Mutations in a minibinder against a gammaproteobacterial N-acetyltransferase domain-containing protein

Target sequence: MKMQIRNIENRDNQRVSELIRSVLTEYGANRPGFAWQDPELDRMSAAYDHSDRVYKVIESESDVVGAGGFGPFLCAKYPYCCELQKMYLLPEARGKGWGRALIEQLQREAKDLGYTHMYLESLSTMEEALRLYVKQGFKRLSDPLGDSGHTACDEWLLIAL

Starting binder, the first template: QKKPSISEEERKEILEAFREAQERYRKHPKEQAKENYPRQLKRFLKFYGRFFSKEEIEDMKRYFQ

This is the structural model for those sequences.
Amino acid sequence: MKMQIRNIENRDNQRVSELIRSVLTEYGANRPGFAWQDPELDRMSAAYDHSDRVYKVIESESDVVGAGGFGPFLCAKYPYCCELQKMYLLPEARGKGWGRALIEQLQREAKDLGYTHMYLESLSTMEEALRLYVKQGFKRLSDPLGDSGHTACDEWLLIAL
Amino acid sequence: QKKPSISEEERKEILEAFREAQERYRKHPKEQAKENYPRQLKRFLKFYGRFFSKEEIEDMKRYFQ
């Protein structure tokens, strides 16, 4: 099989860090206020080693070319909300339906964990990602739902699971 | 990080959101959700619990039982 989606493992940590920073650099988000500064980027497998969160990789021909996950999100309006987190695909992985497949699997697993909503923050410059989220049924919000710590994001989206 | 204040209308909407989640679980129980609900409730109550009565908080916890 050419592509598979699997849970992150310890062996993926360096490649995932490189992947995330590469995509952030591509969009000019290699600066303060973005995920670039998150301390967990070098220890992603450990950061998601909890029963309330999931992080996955897209593997193609033994290479990790995409990644994304979810974790709990604290907000008043939806007590059982999660946040789609660190969802990035390398250019060679785009346009193949793999981002959609990853989001769909994450949504199924979040629903199974009892989350009623999935929230995300993004950049208006990440046009392909935004189109994908809207096609998946995410609705744009005029304001953030809570405090994610990523003050540079300017797009906020939400879906009922 | 500032703790938000909530209006009485928002408070009632939150209580309804809890009832909806409990009903969803009751209709389609998932074993994985049993551990996650108390964890997320604990996080929620740490930040917002001051806005709810003891009776309301006990109702939120009922789905553990």

All structures and binding changes described here were predicted by a computational model, and none was measured.

The first mutant, K3E+P29S+D59E, was predicted to bind the target far worse than the template, and no reliable complex emerged. Binder Lys3 and Pro29 lay in loops and Asp59 in helix 3, none in steady contact with the target, so the contacts did not explain the loss.

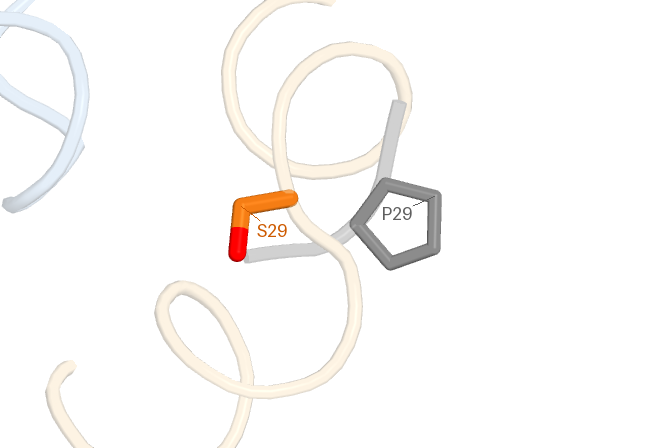
P29S laid onto the template's pose, with no target residue near enough to draw; close-ups show old side chains in gray, new ones in orange and target residues in blue. In every panel, a dashed line is a polar contact in that particular model; the text counts only contacts that most of the models share.

With H28T, the modelled grip on the target loosened sharply, again leaving no dependable pose. His28, in the loop between the binder's first two helices, had made no lasting contact, and the cause was unclear.

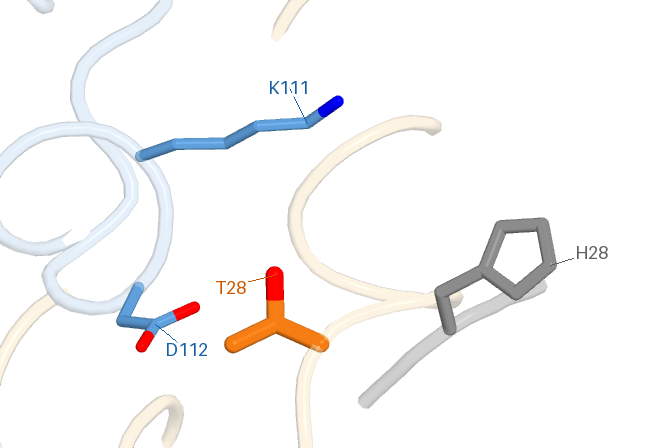
H28T laid onto the template's pose, with target Lys111 and Asp112.

The P4K+Q32K+F47E mutant was predicted to engage the target more strongly and became the template. Binder position 4 stayed out of contact, while in helix 2 Lys32 and Glu47 kept their predecessors' packing against target Leu113 and Leu74, respectively. Binder Gln40 traded its hydrogen bond with target Asp52 for one to the target's Cys81 backbone, and binder Arg43 formed a salt bridge with Asp52, though close to the like-charged target Arg53. No single mutation could be credited.

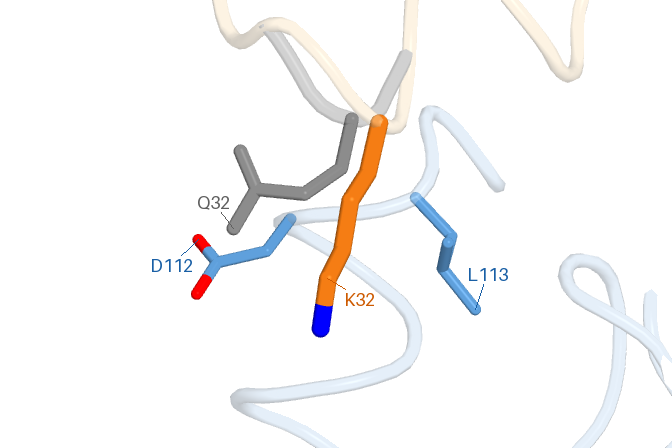
Q32K with target Asp112 and Leu113.

F44L was judged worse in predicted binding. In helix 2, Phe44 had rested on target Ala76 and Pro79; leucine kept Pro79 but met Leu74 instead of Ala76. A broad aromatic ring probably covered this nonpolar loop better than a smaller, branched side chain.

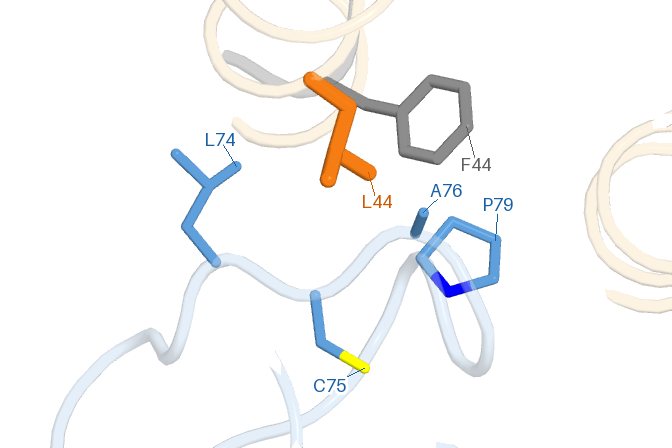
F44L with target Leu74, Cys75, Ala76 and Pro79.

F18I+R39E+Y48H was expected to bind far worse, and the model could not place it with confidence. Binder Phe18 had packed against target Pro79 and Tyr80, Arg39 had hydrogen-bonded to target Ser51, and Tyr48 had lain along target Leu74, Cys75 and Ala76. Shrinking two aromatic side chains could have cost packing, and a glutamate near target Asp52 could have been repelled, but these effects were not separable.

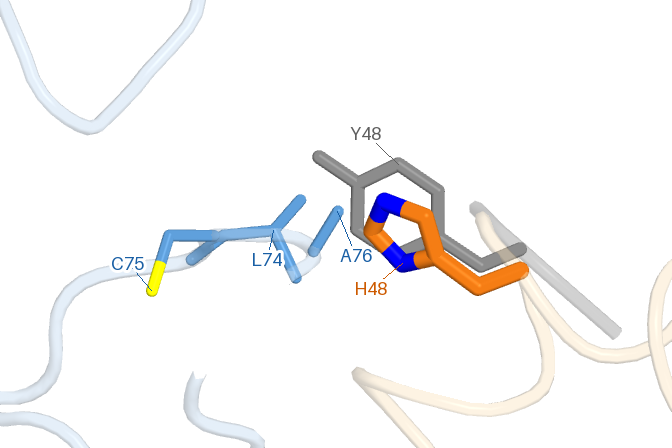
Y48H with target Leu74, Cys75 and Ala76.

Q40R loosened the computed grip. Gln40, in binder helix 2, had packed on target Tyr80 and hydrogen-bonded to the backbone of target Pro79 and Cys81. Arginine kept the Tyr80 and Pro79 contacts and reached target Pro72 and the Phe73 backbone, but lost Cys81. Glutamine's compact amide, which both donates and accepts hydrogen bonds, seemed to suit this site better than a long, charged donor.

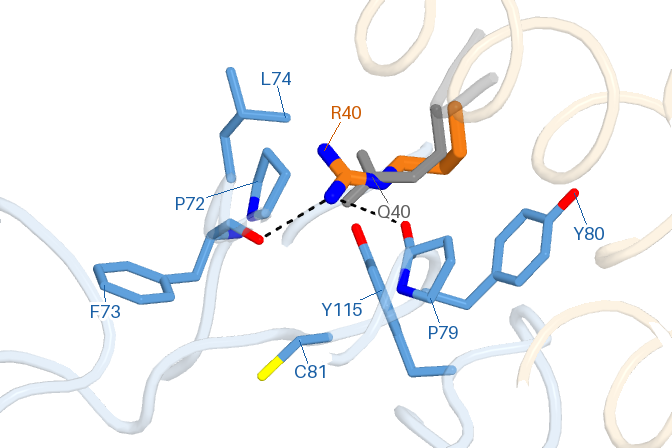
Q40R with target Pro72, Phe73, Pro79, Tyr80 and Cys81.

The R43K mutant engaged the target about as strongly as the template in the prediction, and was not kept. Lysine preserved the salt bridge to target Asp52 and remained near target Arg53. Packing on target Pro72 disappeared, as did binder Gln40's bond to target Cys81, suggesting that neither was essential by itself.

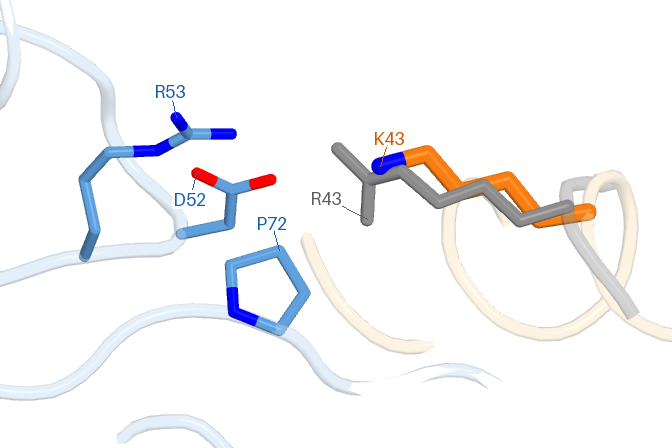
R43K with target Asp52, Arg53 and Pro72.

R39L was judged better in modelled binding and became the template. Arginine's hydrogen bond to target Ser51 gave way to leucine packing against target Asp52. Binder Asn36 gained packing on target Leu113, and binder Gln40 switched from target Cys81 back to Asp52. Leucine favors helices and has less flexibility to lose on binding than arginine, so it may have helped helix 2 settle against the target.

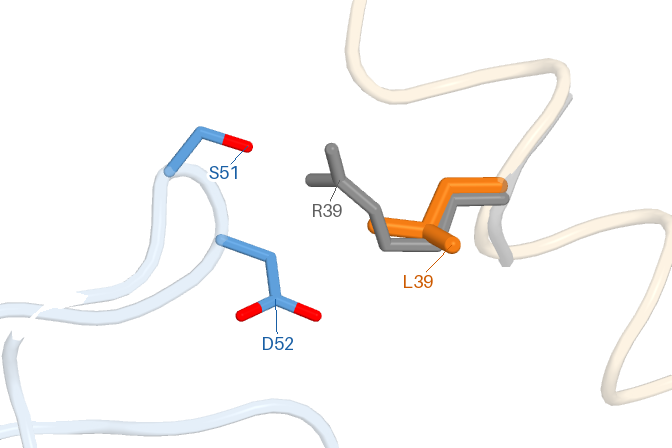
R39L with target Ser51 and Asp52.

For I14M+K32R+Y48G, the model predicted far worse binding and found no convincing pose. Binder Ile14 had touched target Ala76, and Lys32 had touched target Leu113. Tyr48 had covered target Leu74 through Ala76 and hydrogen-bonded to the Ala76 backbone. Glycine removes that whole side chain and tends to destabilize helices, making Y48G the likeliest culprit, although it was not tested alone.

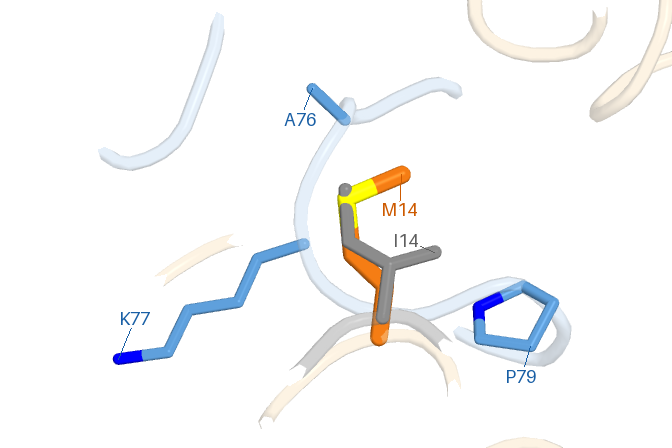
I14M with target Ala76, Lys77 and Pro79.

The predicted grip of R11K+Q22S+Y63L tightened, and this mutant became the template. Positions 11 and 22 in binder helix 1 and position 63 in helix 3 had no steady target contact before or after. Elsewhere, binder Lys3 picked up packing on target Ala76 and binder Ala17 on target Pro79, while binder Ala33 lost a backbone hydrogen bond with target Asp112. The benefit was presumably indirect and could not be assigned to one mutation.

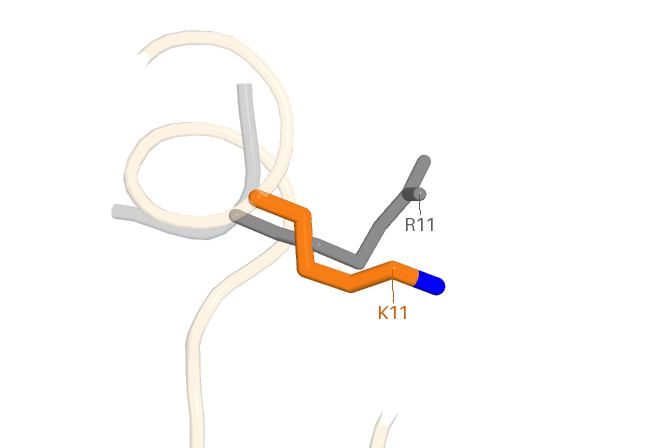
R11K, with no target residue near enough to draw.

H28T+I57V+M60I was computed to engage the target about as strongly as the template, which was retained. Neither binder loop position 28 nor positions 57 and 60 in helix 3 made steady contact, with either the old or the new residues. H28T had been very damaging alone in the starting binder, so its effect apparently depended on the surrounding sequence.

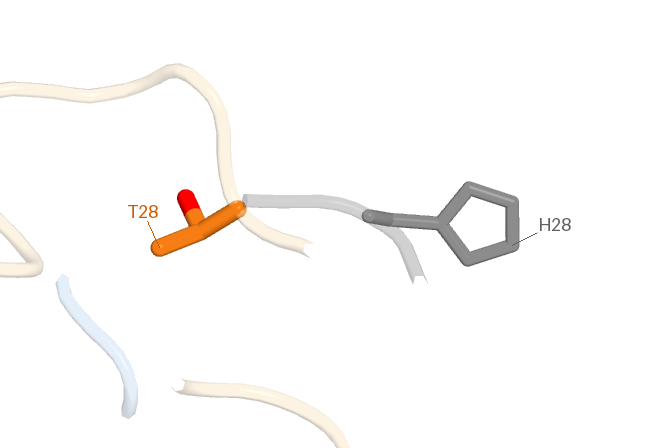
H28T, with no target residue near enough to draw.

R43V was judged equivalent in predicted binding and was not adopted. In this template, binder Arg43 packed on target Pro72 and sat near target Arg53, without the earlier salt bridge. Valine removed the like-charge pairing and packed on target Leu74 instead. Together with R43K, this suggested a tolerant position.

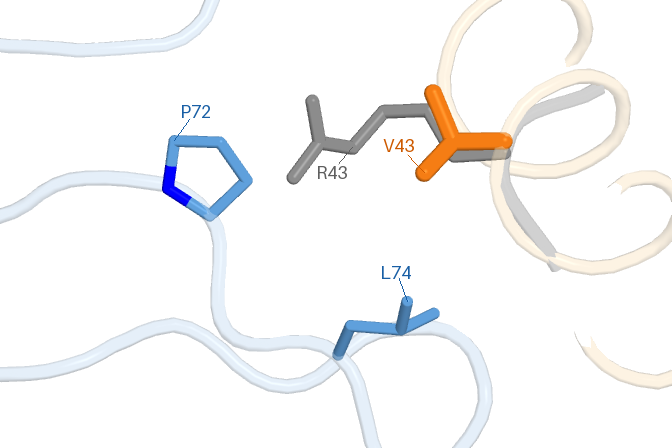
R43V with target Pro72 and Leu74.

I6L+R43V+F51L was predicted to bind worse. Val43 again met target Leu74. Binder Ile6 had only grazed target Ala76 and leucine lost that contact, while position 51 in helix 2 stayed off the interface. Since R43V alone had been neutral, the loss probably came from I6L, F51L or the combination, perhaps through the binder's own packing.

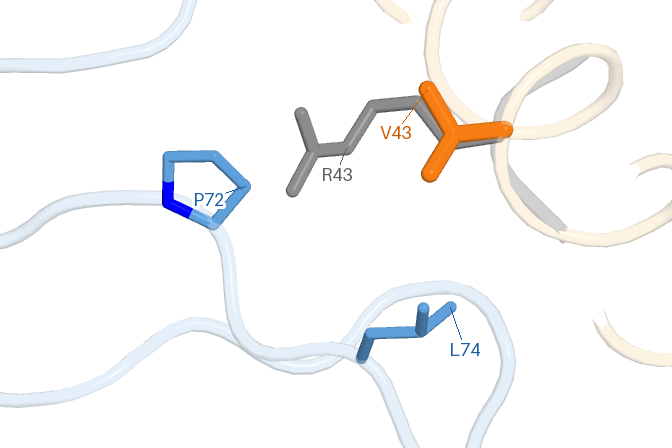
R43V with target Pro72 and Leu74.

With K3I+F18Y+F44K, the modelled grip loosened drastically, and no trustworthy pose remained. Binder Lys3 had packed against target Ala76 and Asp147, Phe18 against target Pro79 and Tyr80, and Phe44 against Ala76 and Pro79. A charge on that nonpolar patch was a plausible cause, consistent with the ring preference suggested by F44L, but the other mutations could have contributed.

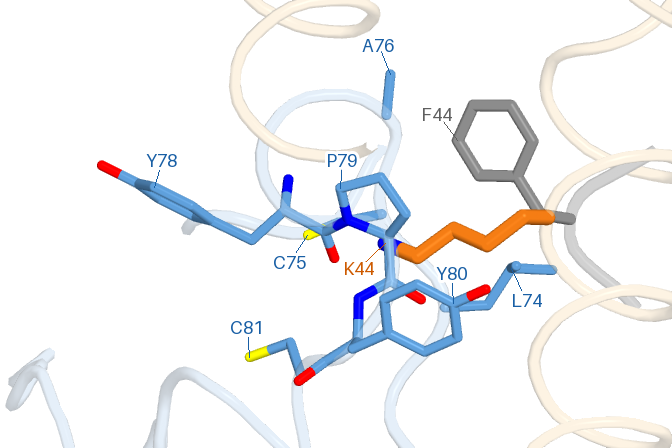
F44K laid onto the template's pose, with target residues including Leu74, Ala76, Pro79 and Tyr80.

The R24L mutant was expected to engage the target about as strongly as the template, and was not carried forward. Arg24, in binder helix 1, had packed on target Thr116 and hydrogen-bonded to the target's Leu161 backbone, but lay near target Lys111. Leucine made no steady contact. Binder Lys30, Lys32 and Tyr37 also lost packing, while binder Asn36 gained some on target Tyr115. Relief of charge repulsion may have offset the losses.

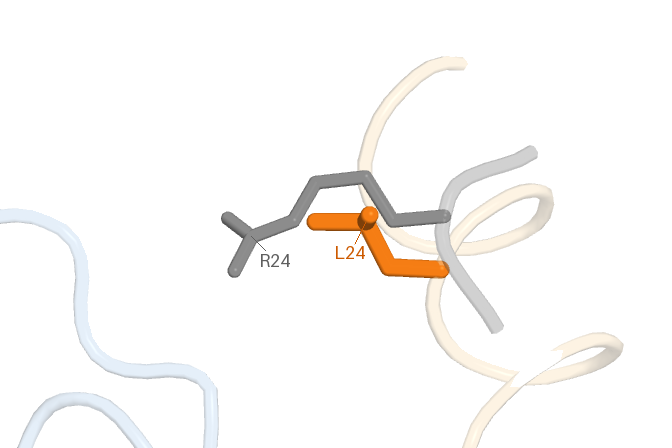
R24L with the old binder laid onto the new pose and no target residue near enough to draw.

N36I was judged far worse in computed binding. Asn36, in binder helix 2, had hydrogen-bonded to the backbone of target Leu113. Isoleucine packed against target Asp52, Leu113, Gly114 and Tyr115 but could not make that bond. Binder Gln40 shifted from target Asp52 and Tyr115 to the target's Phe73 and Pro79 backbone, and binder Lys30 left target Asp112. The added packing apparently could not compensate for covering polar groups without a partner and displacing neighboring contacts.

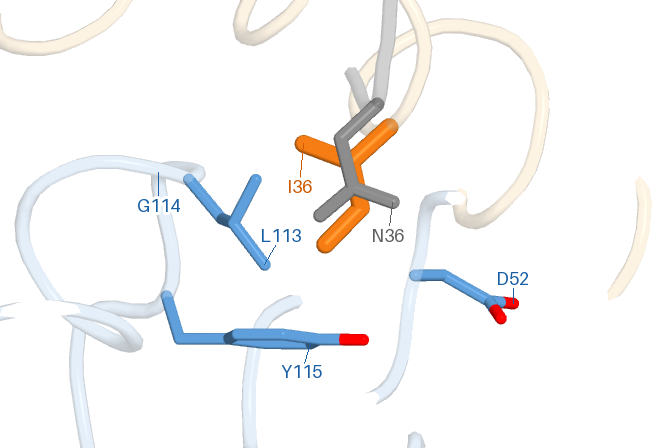
N36I with target Asp52, Leu113, Gly114 and Tyr115.

The best design carried P4K+R11K+Q22S+Q32K+R39L+F47E+Y63L. It had a confidently modelled interface and was predicted to bind far better than the starting binder.

Final sequence: QKKKSISEEEKKEILEAFREASERYRKHPKEKAKENYPLQLKRFLKEYGRFFSKEEIEDMKRLFQ

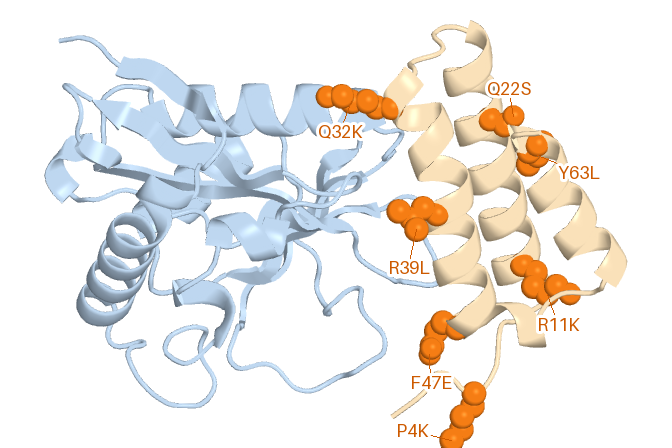
The final complex, with the target in pale blue, the binder in pale orange and side chains that differ from the start as orange spheres.

Overall, the predictions favored aromatic cover for the target loop from Leu74 to Tyr80, supplied by binder Phe18, Phe44 and Tyr48, with Ile14, Ala17, Ala21, Tyr37 and Phe64 adding packing. Only Phe44 was tested alone; the case for Phe18 and Tyr48 rested on combined mutants. Beside this patch, the predictions favored neutral amides: binder Asn36 for the target's Leu113 backbone, and binder Gln40 for target Asp52 and Tyr80. Leucine was preferred to arginine at binder position 39, whereas position 43 accepted arginine, lysine or valine, and position 24 arginine or leucine.

The changes to avoid, on these predictions, were a branched hydrophobe at binder position 36, a long cation at 40 and loss of the ring at 44, and probably at 18 or 48. Extra contacts did not guarantee better predicted binding, and mutations away from the interface could move it in either direction.